# A minibinder against a Lachnospiraceae MarR-type protein

The binder covers a surface of helices and connecting loops on an HTH MarR-type domain-containing protein from Lachnospiraceae. Phenylalanine, leucine, valine and isoleucine side chains form a hydrophobic strip there, bordered by acidic and basic residues.

Target sequence: MTSLNPTDQELTELFYQVVRQLNQLAKSFPQNVNPFSGQYKCLFLLDGVDFISQKALAAILEIRSPSLSELVSKLEKKGYITRRLSEKDKRTYILSITSEGKEEVRRVRSLRLKEHHELTDPLSGDDKQQLYQILTKIKDYYEQRGITK

Starting binder, 66 residues: MSLKEEIKKLALEAARKGFTSEEMVKYIEENGVDVKKNVEEYVRVIKNLMDEGKIDPADFKPPFSQ

Here is the predicted structure of the unmutated complex.
Amino acid sequence: MTSLNPTDQELTELFYQVVRQLNQLAKSFPQNVNPFSGQYKCLFLLDGVDFISQKALAAILEIRSPSLSELVSKLEKKGYITRRLSEKDKRTYILSITSEGKEEVRRVRSLRLKEHHELTDPLSGDDKQQLYQILTKIKDYYEQRGITK
Amino acid sequence: MSLKEEIKKLALEAARKGFTSEEMVKYIEENGVDVKKNVEEYVRVIKNLMDEGKIDPADFKPPFSQ
């Protein structure tokens, strides 16, 4: 730490270094290379609700029925969901998450929350507040110039 | 406020509190939205929030990936 303000070059180079390090760290977390991200999305959406029809879920996800059927079959084989034939429409399944599926959602969510903690772990609450304000100022400046996302 | 916007507001509030999906649904119901009668709208809103990266998304990407 210096007693002087950093130069614009020093600050810019540090930003790029930290972003590169954050990118490296993020790649080490399972969700960046998780081959089951579509399965997790389905499972997470089923968590918290009693049931939903497979037809409705396919429409919400905007994917074709065979693609959802494949994901559902994989989740069912893992014991994470159950399905039953709808009494109203015998060609439509009703999906529900199991206790094992709920446990898996919590495990993955805990890993994602741990990732966020590791990215900001060295920072105090005051550091986080100041950083948030600074990053927001920068983001707003870029957006005003048409640089978004 | 539409049902969609009310669910979105409450879900974002629950997410900022660090709630699980079950806690989020309970929070939404305690604030006057019957999720059991509006399951499809709830799931659609949550899916959209996940896609926008505002709730724990399945396909989260780090900044400057690739």

All structures and binding effects here are computational predictions, with no experimental measurements behind them. Each candidate is made from the best design so far and compared with it, and substitutions always refer to the binder.

## The binder's helical face and C-terminal loop

V25A/E40A/Y42R changes binder Val25, which rests on target Gly48, Glu40, which lies against target Ile52 and Ala56, and Tyr42, which meets target Val49. The combination is a large predicted loss for binding. No reliable complex emerges, perhaps because it trims packing surface while putting a charge beside a valine.

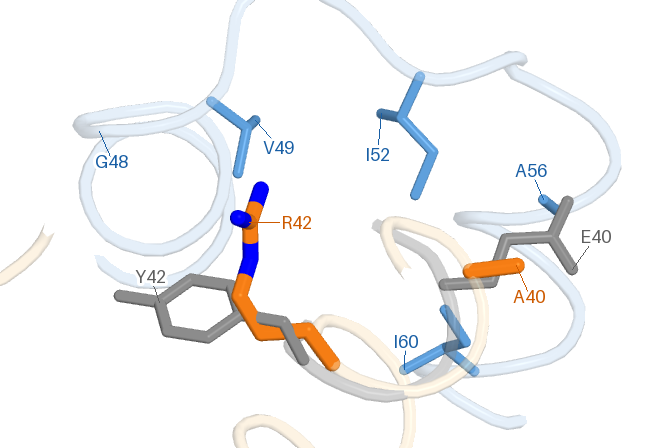
E40A/Y42R overlaid on the earlier pose near target Val49, Ile52 and Ala56, with old side chains gray, new ones orange and target residues blue. These views use one predicted model apiece and draw its polar contacts as dashes; the description keeps to bonds found in a majority of the models.

S21L/E22K/K36E replaces binder Ser21, hydrogen-bonded to target Asp47, Glu22, close to that aspartate and salt-bridged to target Lys102, and Lys36, which grazes target Asp50. In this variant, the modelled interaction is greatly weakened. The binder's position becomes uncertain. Losing the hydrogen bond and salt bridge may outweigh any relief from acid-to-acid repulsion.

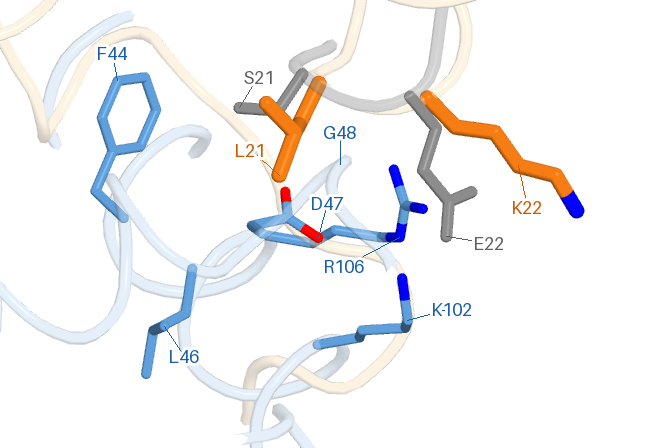
S21L/E22K on the earlier pose, near target Asp47 and Lys102.

I55K/S65A alters the binder's loop, where Ile55 brushes target Phe44 and Ser65 has no lasting partner. The pair is predicted to weaken binding sharply and yields no dependable placement. Lysine may suit the edge of a hydrophobic patch poorly, though such light contact explains little.

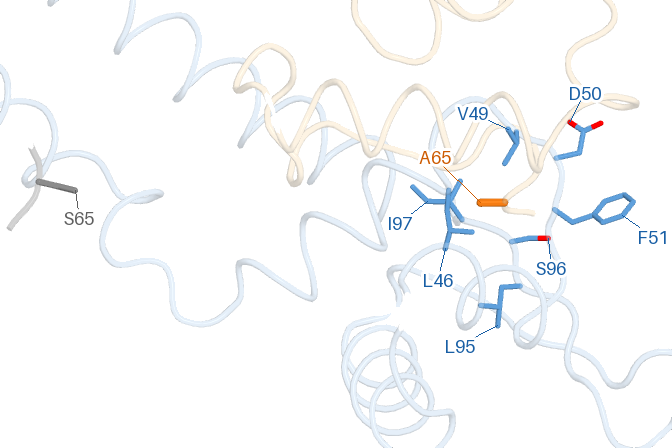
S65A on the earlier pose, with target Val49, Asp50 and Phe51.

V39F/F60G/P62M changes binder Val39, seated against target Val49 and Ile52, along with Phe60 and Pro62, neither steadily touching the target. The set is a large computed loss for binding, with no clear docking arrangement. Phenylalanine could crowd the valine's site, or glycine could loosen the loop.

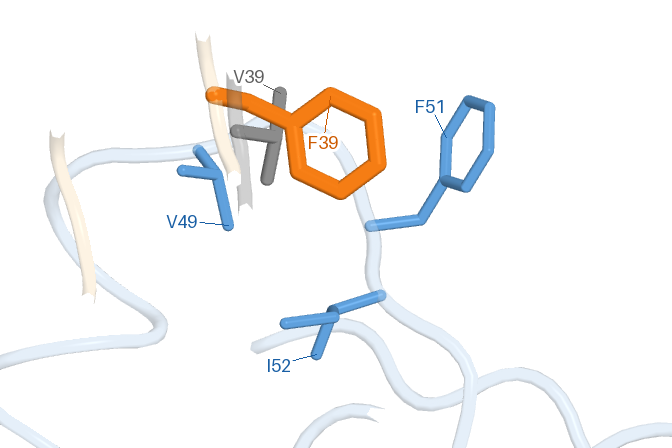
V39F beside target Val49, Phe51 and Ile52.

D51R reverses the charge of binder Asp51, which forms a salt bridge with target Lys41. In this candidate, the predicted interaction is much weaker, and the binder cannot be placed reliably. As the only substitution, it suggests that the bridge matters: arginine would turn attraction into repulsion.

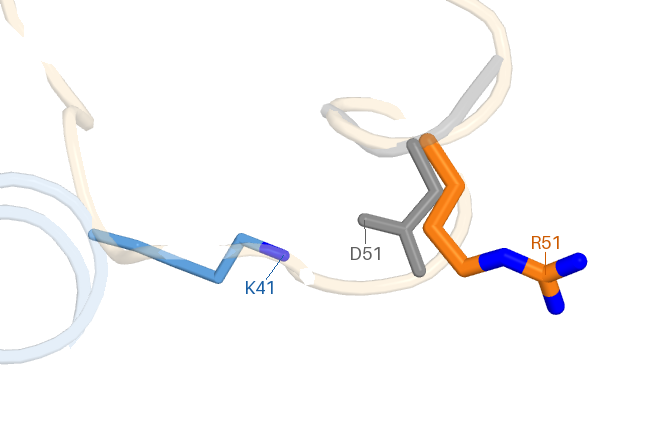
D51R on the earlier pose, opposite target Lys41.

P57K/F60L replaces binder Pro57 and Phe60, loop residues without steady target contacts. The pair is expected to weaken binding, and the bound arrangement is uncertain. Direct contacts do not explain this, although the proline and aromatic ring may help shape the loop.

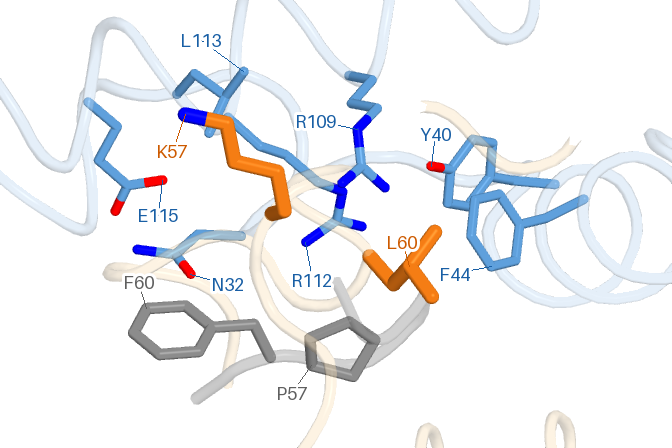
P57K/F60L on the earlier pose, near target Phe44, Arg112 and Leu113.

## The hydrophobic strip and its flanks

V39S/M50Y/P62I changes binder Val39, against target Val49 and Ile52, Met50, against target Lys41 and Phe44, and Pro62, which has no regular partner. The set is a predicted gain for binding, and all three substitutions are carried forward.

Binder Ser39 retains only target Val49, Tyr50 keeps the methionine's partners, and Ile62 reaches target Leu113. Binder Tyr42 also picks up target Gly48. An aromatic ring suits both a phenylalanine neighbour and a lysine's aliphatic stem, but the benefit cannot be assigned to any one substitution.

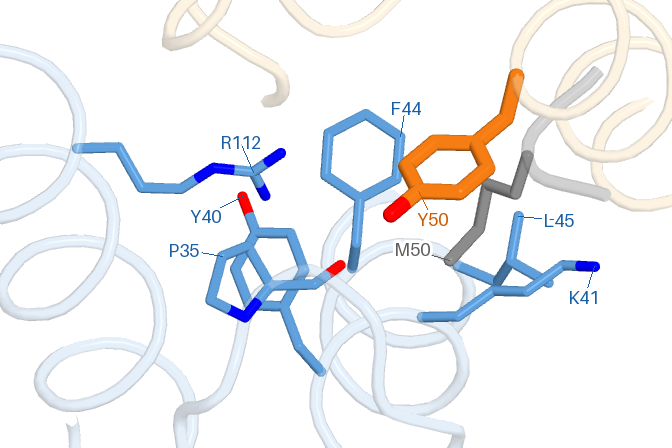
M50Y beside target Tyr40, Lys41 and Phe44.

R44E/S65F replaces binder Arg44, which leans on target Ile60, and the unengaged Ser65. In this variant, the computed interaction is weakened. The binder shifts, its Glu44 still on target Ile60 and its Lys36 now against target Asp50, while the new phenylalanine finds no steady partner. These contacts offer no clear cause.

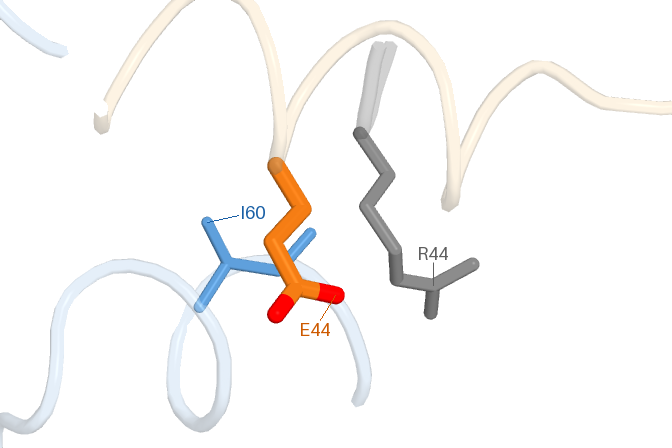
R44E next to target Ile60.

V25L lengthens binder Val25, which sits on target Gly48. It is predicted to weaken binding severely, leaving no trustworthy complex. Glycine lets a neighbour approach the backbone closely, so there may be no room for even one more carbon.

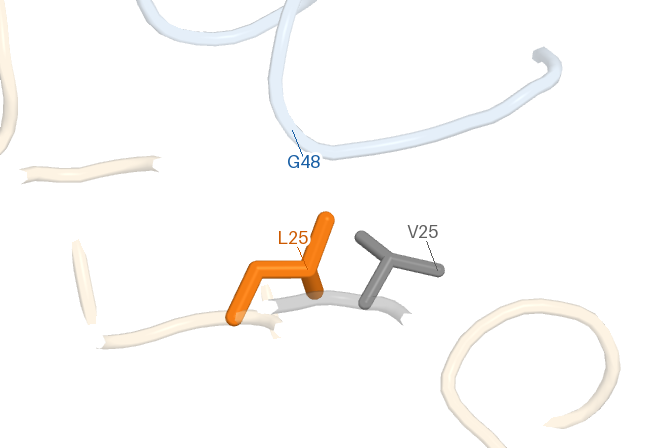
V25L facing target Gly48.

K61Y replaces binder Lys61, a loop residue with no persistent target contact. It is a modelled loss for binding. The tyrosine also stays unengaged and the binder shifts on the target, so local contacts leave the result unexplained.

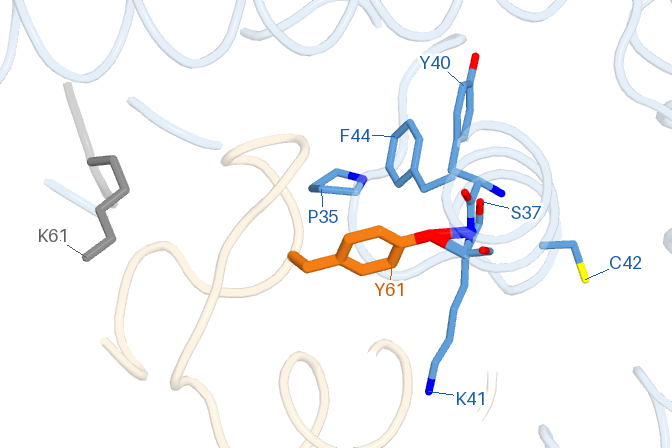
K61Y near target Tyr40, Lys41 and Phe44, with the old binder laid onto the new pose.

Y42K/R44L/E52Q changes binder Tyr42, on target Gly48 and Val49, Arg44, on target Ile60, and Glu52, which just reaches target Glu143. In this candidate, the predicted interaction is greatly weakened, and no convincing placement remains. Loss of the tyrosine's broad packing face is one possible cause.

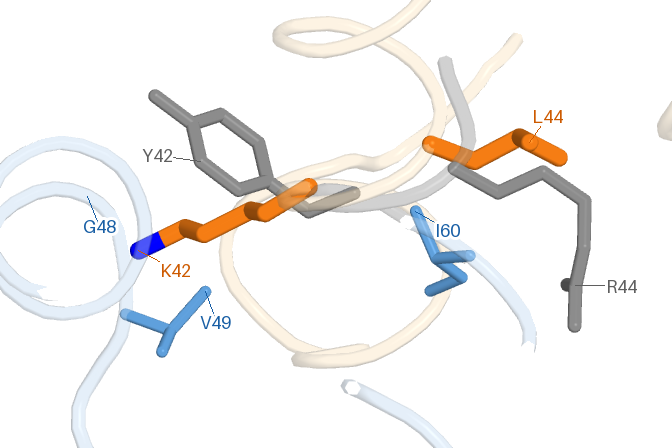
Y42K/R44L with target Gly48, Val49 and Ile60.

V25W puts tryptophan in place of binder Val25, opposite target Gly48. It is computed to weaken binding drastically, with no well-defined complex. Together with the leucine result, this suggests a tight limit on size here.

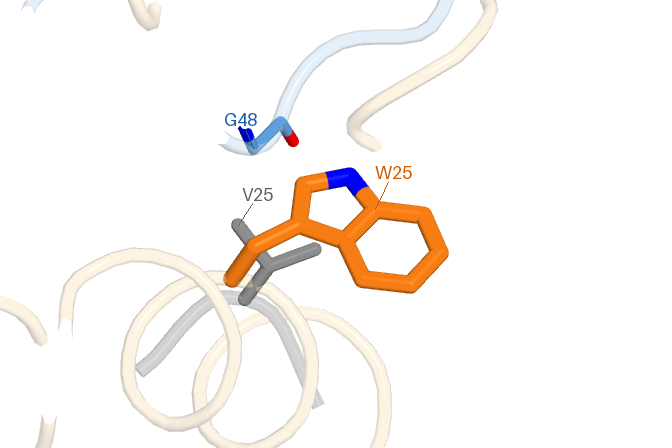
V25W facing target Gly48.

Y42S/D59A/F64Y replaces binder Tyr42, which covers target Gly48 and Val49, plus Asp59 and Phe64, which lack steady partners. The set is a large predicted loss for binding, and its docking is unresolved. Each replacement of this tyrosine accompanies a steep decline, hinting that the ring matters, though none is tested alone.

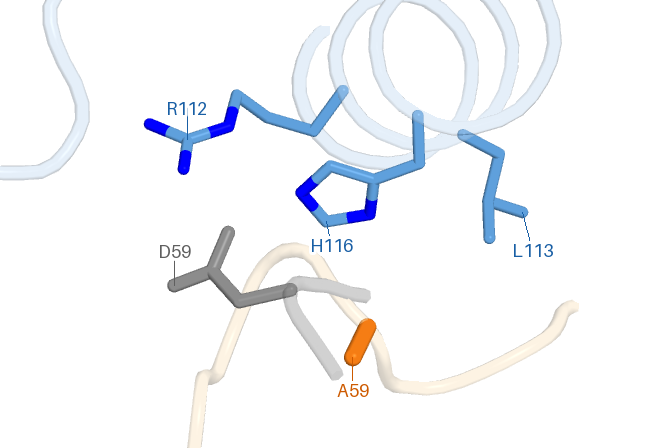
D59A near target Arg112, Leu113 and His116.

## Around target Phe44 and Asp47

S21N replaces binder Ser21, which in the best design so far simply rests against target Asp47. In this variant, the predicted interaction is strengthened, and the substitution is kept.

Binder Asn21 lies against target Phe44 and Asp47, hydrogen-bonding to the aspartate and to the phenylalanine's backbone. Its longer amide probably reaches polar groups that serine serves poorly. Elsewhere, binder Tyr50 gains target Tyr40, and binder Phe60 gains target Leu22 and Ala26.

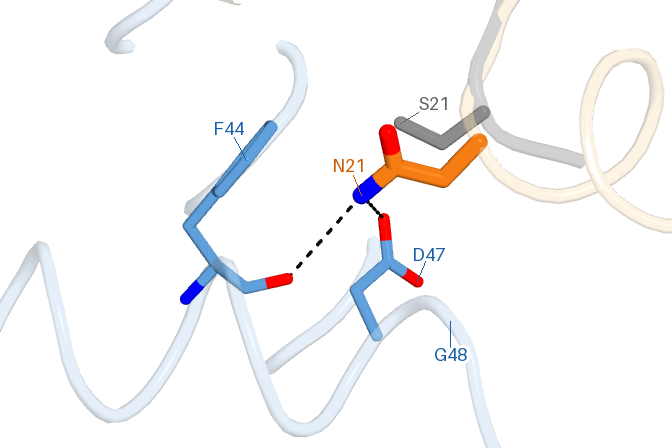
S21N beside target Phe44, Asp47 and Gly48.

I46R/P63N changes binder Ile46, nestled against target Phe44 and Leu45, and Pro63, which skims target His116. The pair is predicted to improve binding, and both are carried forward.

Binder Arg46 stays against target Phe44 and hydrogen-bonds to the backbones of that residue and Asp47, while binder Asn63 has no steady partner. Binder Lys47 gains a salt bridge to target Glu62 but leaves target Lys41, and binder Tyr42 and Val43 lose target Gly48 and Leu45, respectively. Arginine plausibly helps by packing with its stem while donating to backbone carbonyls, although its effect is not isolated.

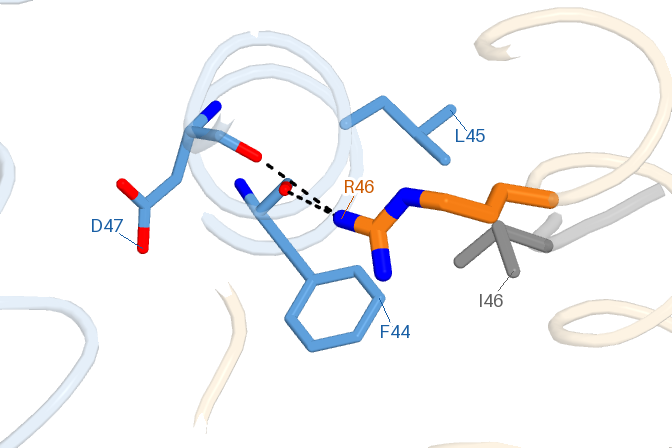
I46R beside target Phe44, Leu45 and Asp47.

E22D/E40G/R46S changes binder Glu22, near the like-charged target Asp47, Glu40, on target Ile52 and Ala56, and Arg46, bonded to the target backbone at Phe44 and Asp47. The set is a large computed loss for binding and gives no credible complex. Serine probably cannot match arginine's reach, and glycine may destabilize the helix.

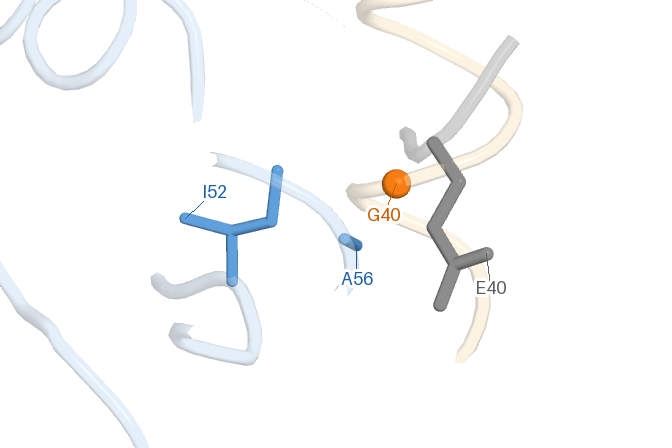
E40G opposite target Ile52 and Ala56.

N21D/E40F/D59H replaces binder Asn21, which touches target Phe44 and hydrogen-bonds to target Asp47, Glu40, on target Ile52 and Ala56, and Asp59, which grazes target Arg112. In this candidate, the modelled interaction is far weaker, and the binder's placement is unreliable. An aspartate facing another aspartate is a likely liability, though the other substitutions may contribute.

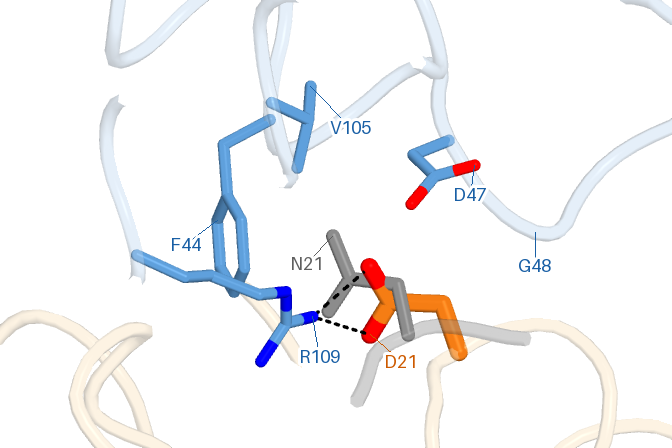
N21D near target Phe44, Asp47 and Arg109.

A58F enlarges binder Ala58, a loop residue without a regular target partner. It is predicted to weaken binding greatly. The ring contacts target Pro35, Val108, Arg109 and Arg112 as the binder shifts, and binder Val43 regains target Leu45. However, binder Ile55 and Asp56 leave target Phe44, and binder Pro57 leaves target Leu113. The new packing apparently comes at the cost of the loop's existing fit.

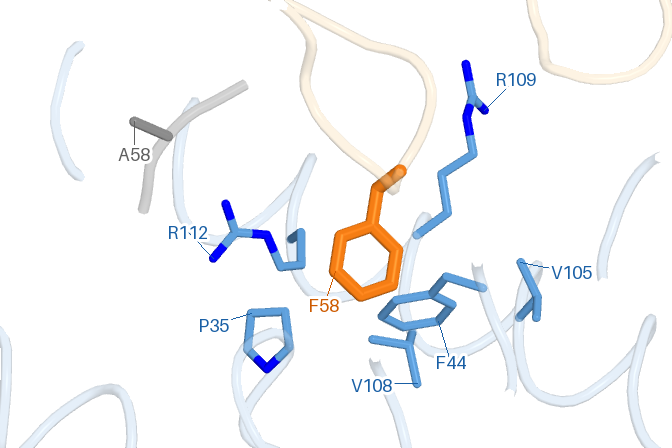
A58F near target Pro35, Val108, Arg109 and Arg112, with the old binder laid onto the new pose.

## The whole interface

The best design overall carries S21N/V39S/I46R/M50Y/P62I/P63N. It is predicted to bind far better than the starting design, and its interface is modelled with confidence.

Final binder: MSLKEEIKKLALEAARKGFTNEEMVKYIEENGVDVKKNSEEYVRVRKNLYDEGKIDPADFKINFSQ

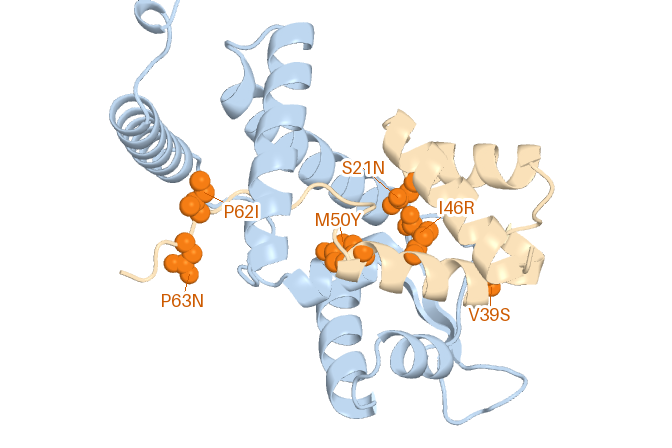
The final complex, with the target pale blue, the binder pale orange and side chains that differ from the start as orange spheres.

## What this surface wants from a binder

The predictions favor close packing along the hydrophobic strip: a compact valine at binder position 25 against target Gly48, tyrosine at 42 on target Val49, and valine at 43 among target Val49, Ile52 and Ile60. The long side chains of binder Glu40, Arg44 and Lys47 extend this cover. Binder Tyr50 and Ile55 meet target Phe44, while the binder's nonpolar Pro57, Phe60, Ile62 and Phe64 rest on neighbouring target helices.

At the borders, they favor hydrogen-bond donors near target Phe44 and Asp47. Binder Asn21 is the only predicted gain shown by a single substitution, and binder Arg46 complements it. Opposite charges pair binder Asp51, Lys47 and Lys36 with target Lys41, Glu62 and Asp50, respectively.

The predictions most clearly disfavor larger side chains at binder position 25, arginine at 51 and aromatic rings at 58 or 61. Less certainly, because the substitutions come in groups, they argue against an acid or leucine at binder position 21, shortening binder Arg46, and replacing binder Glu40, Tyr42 or Phe60.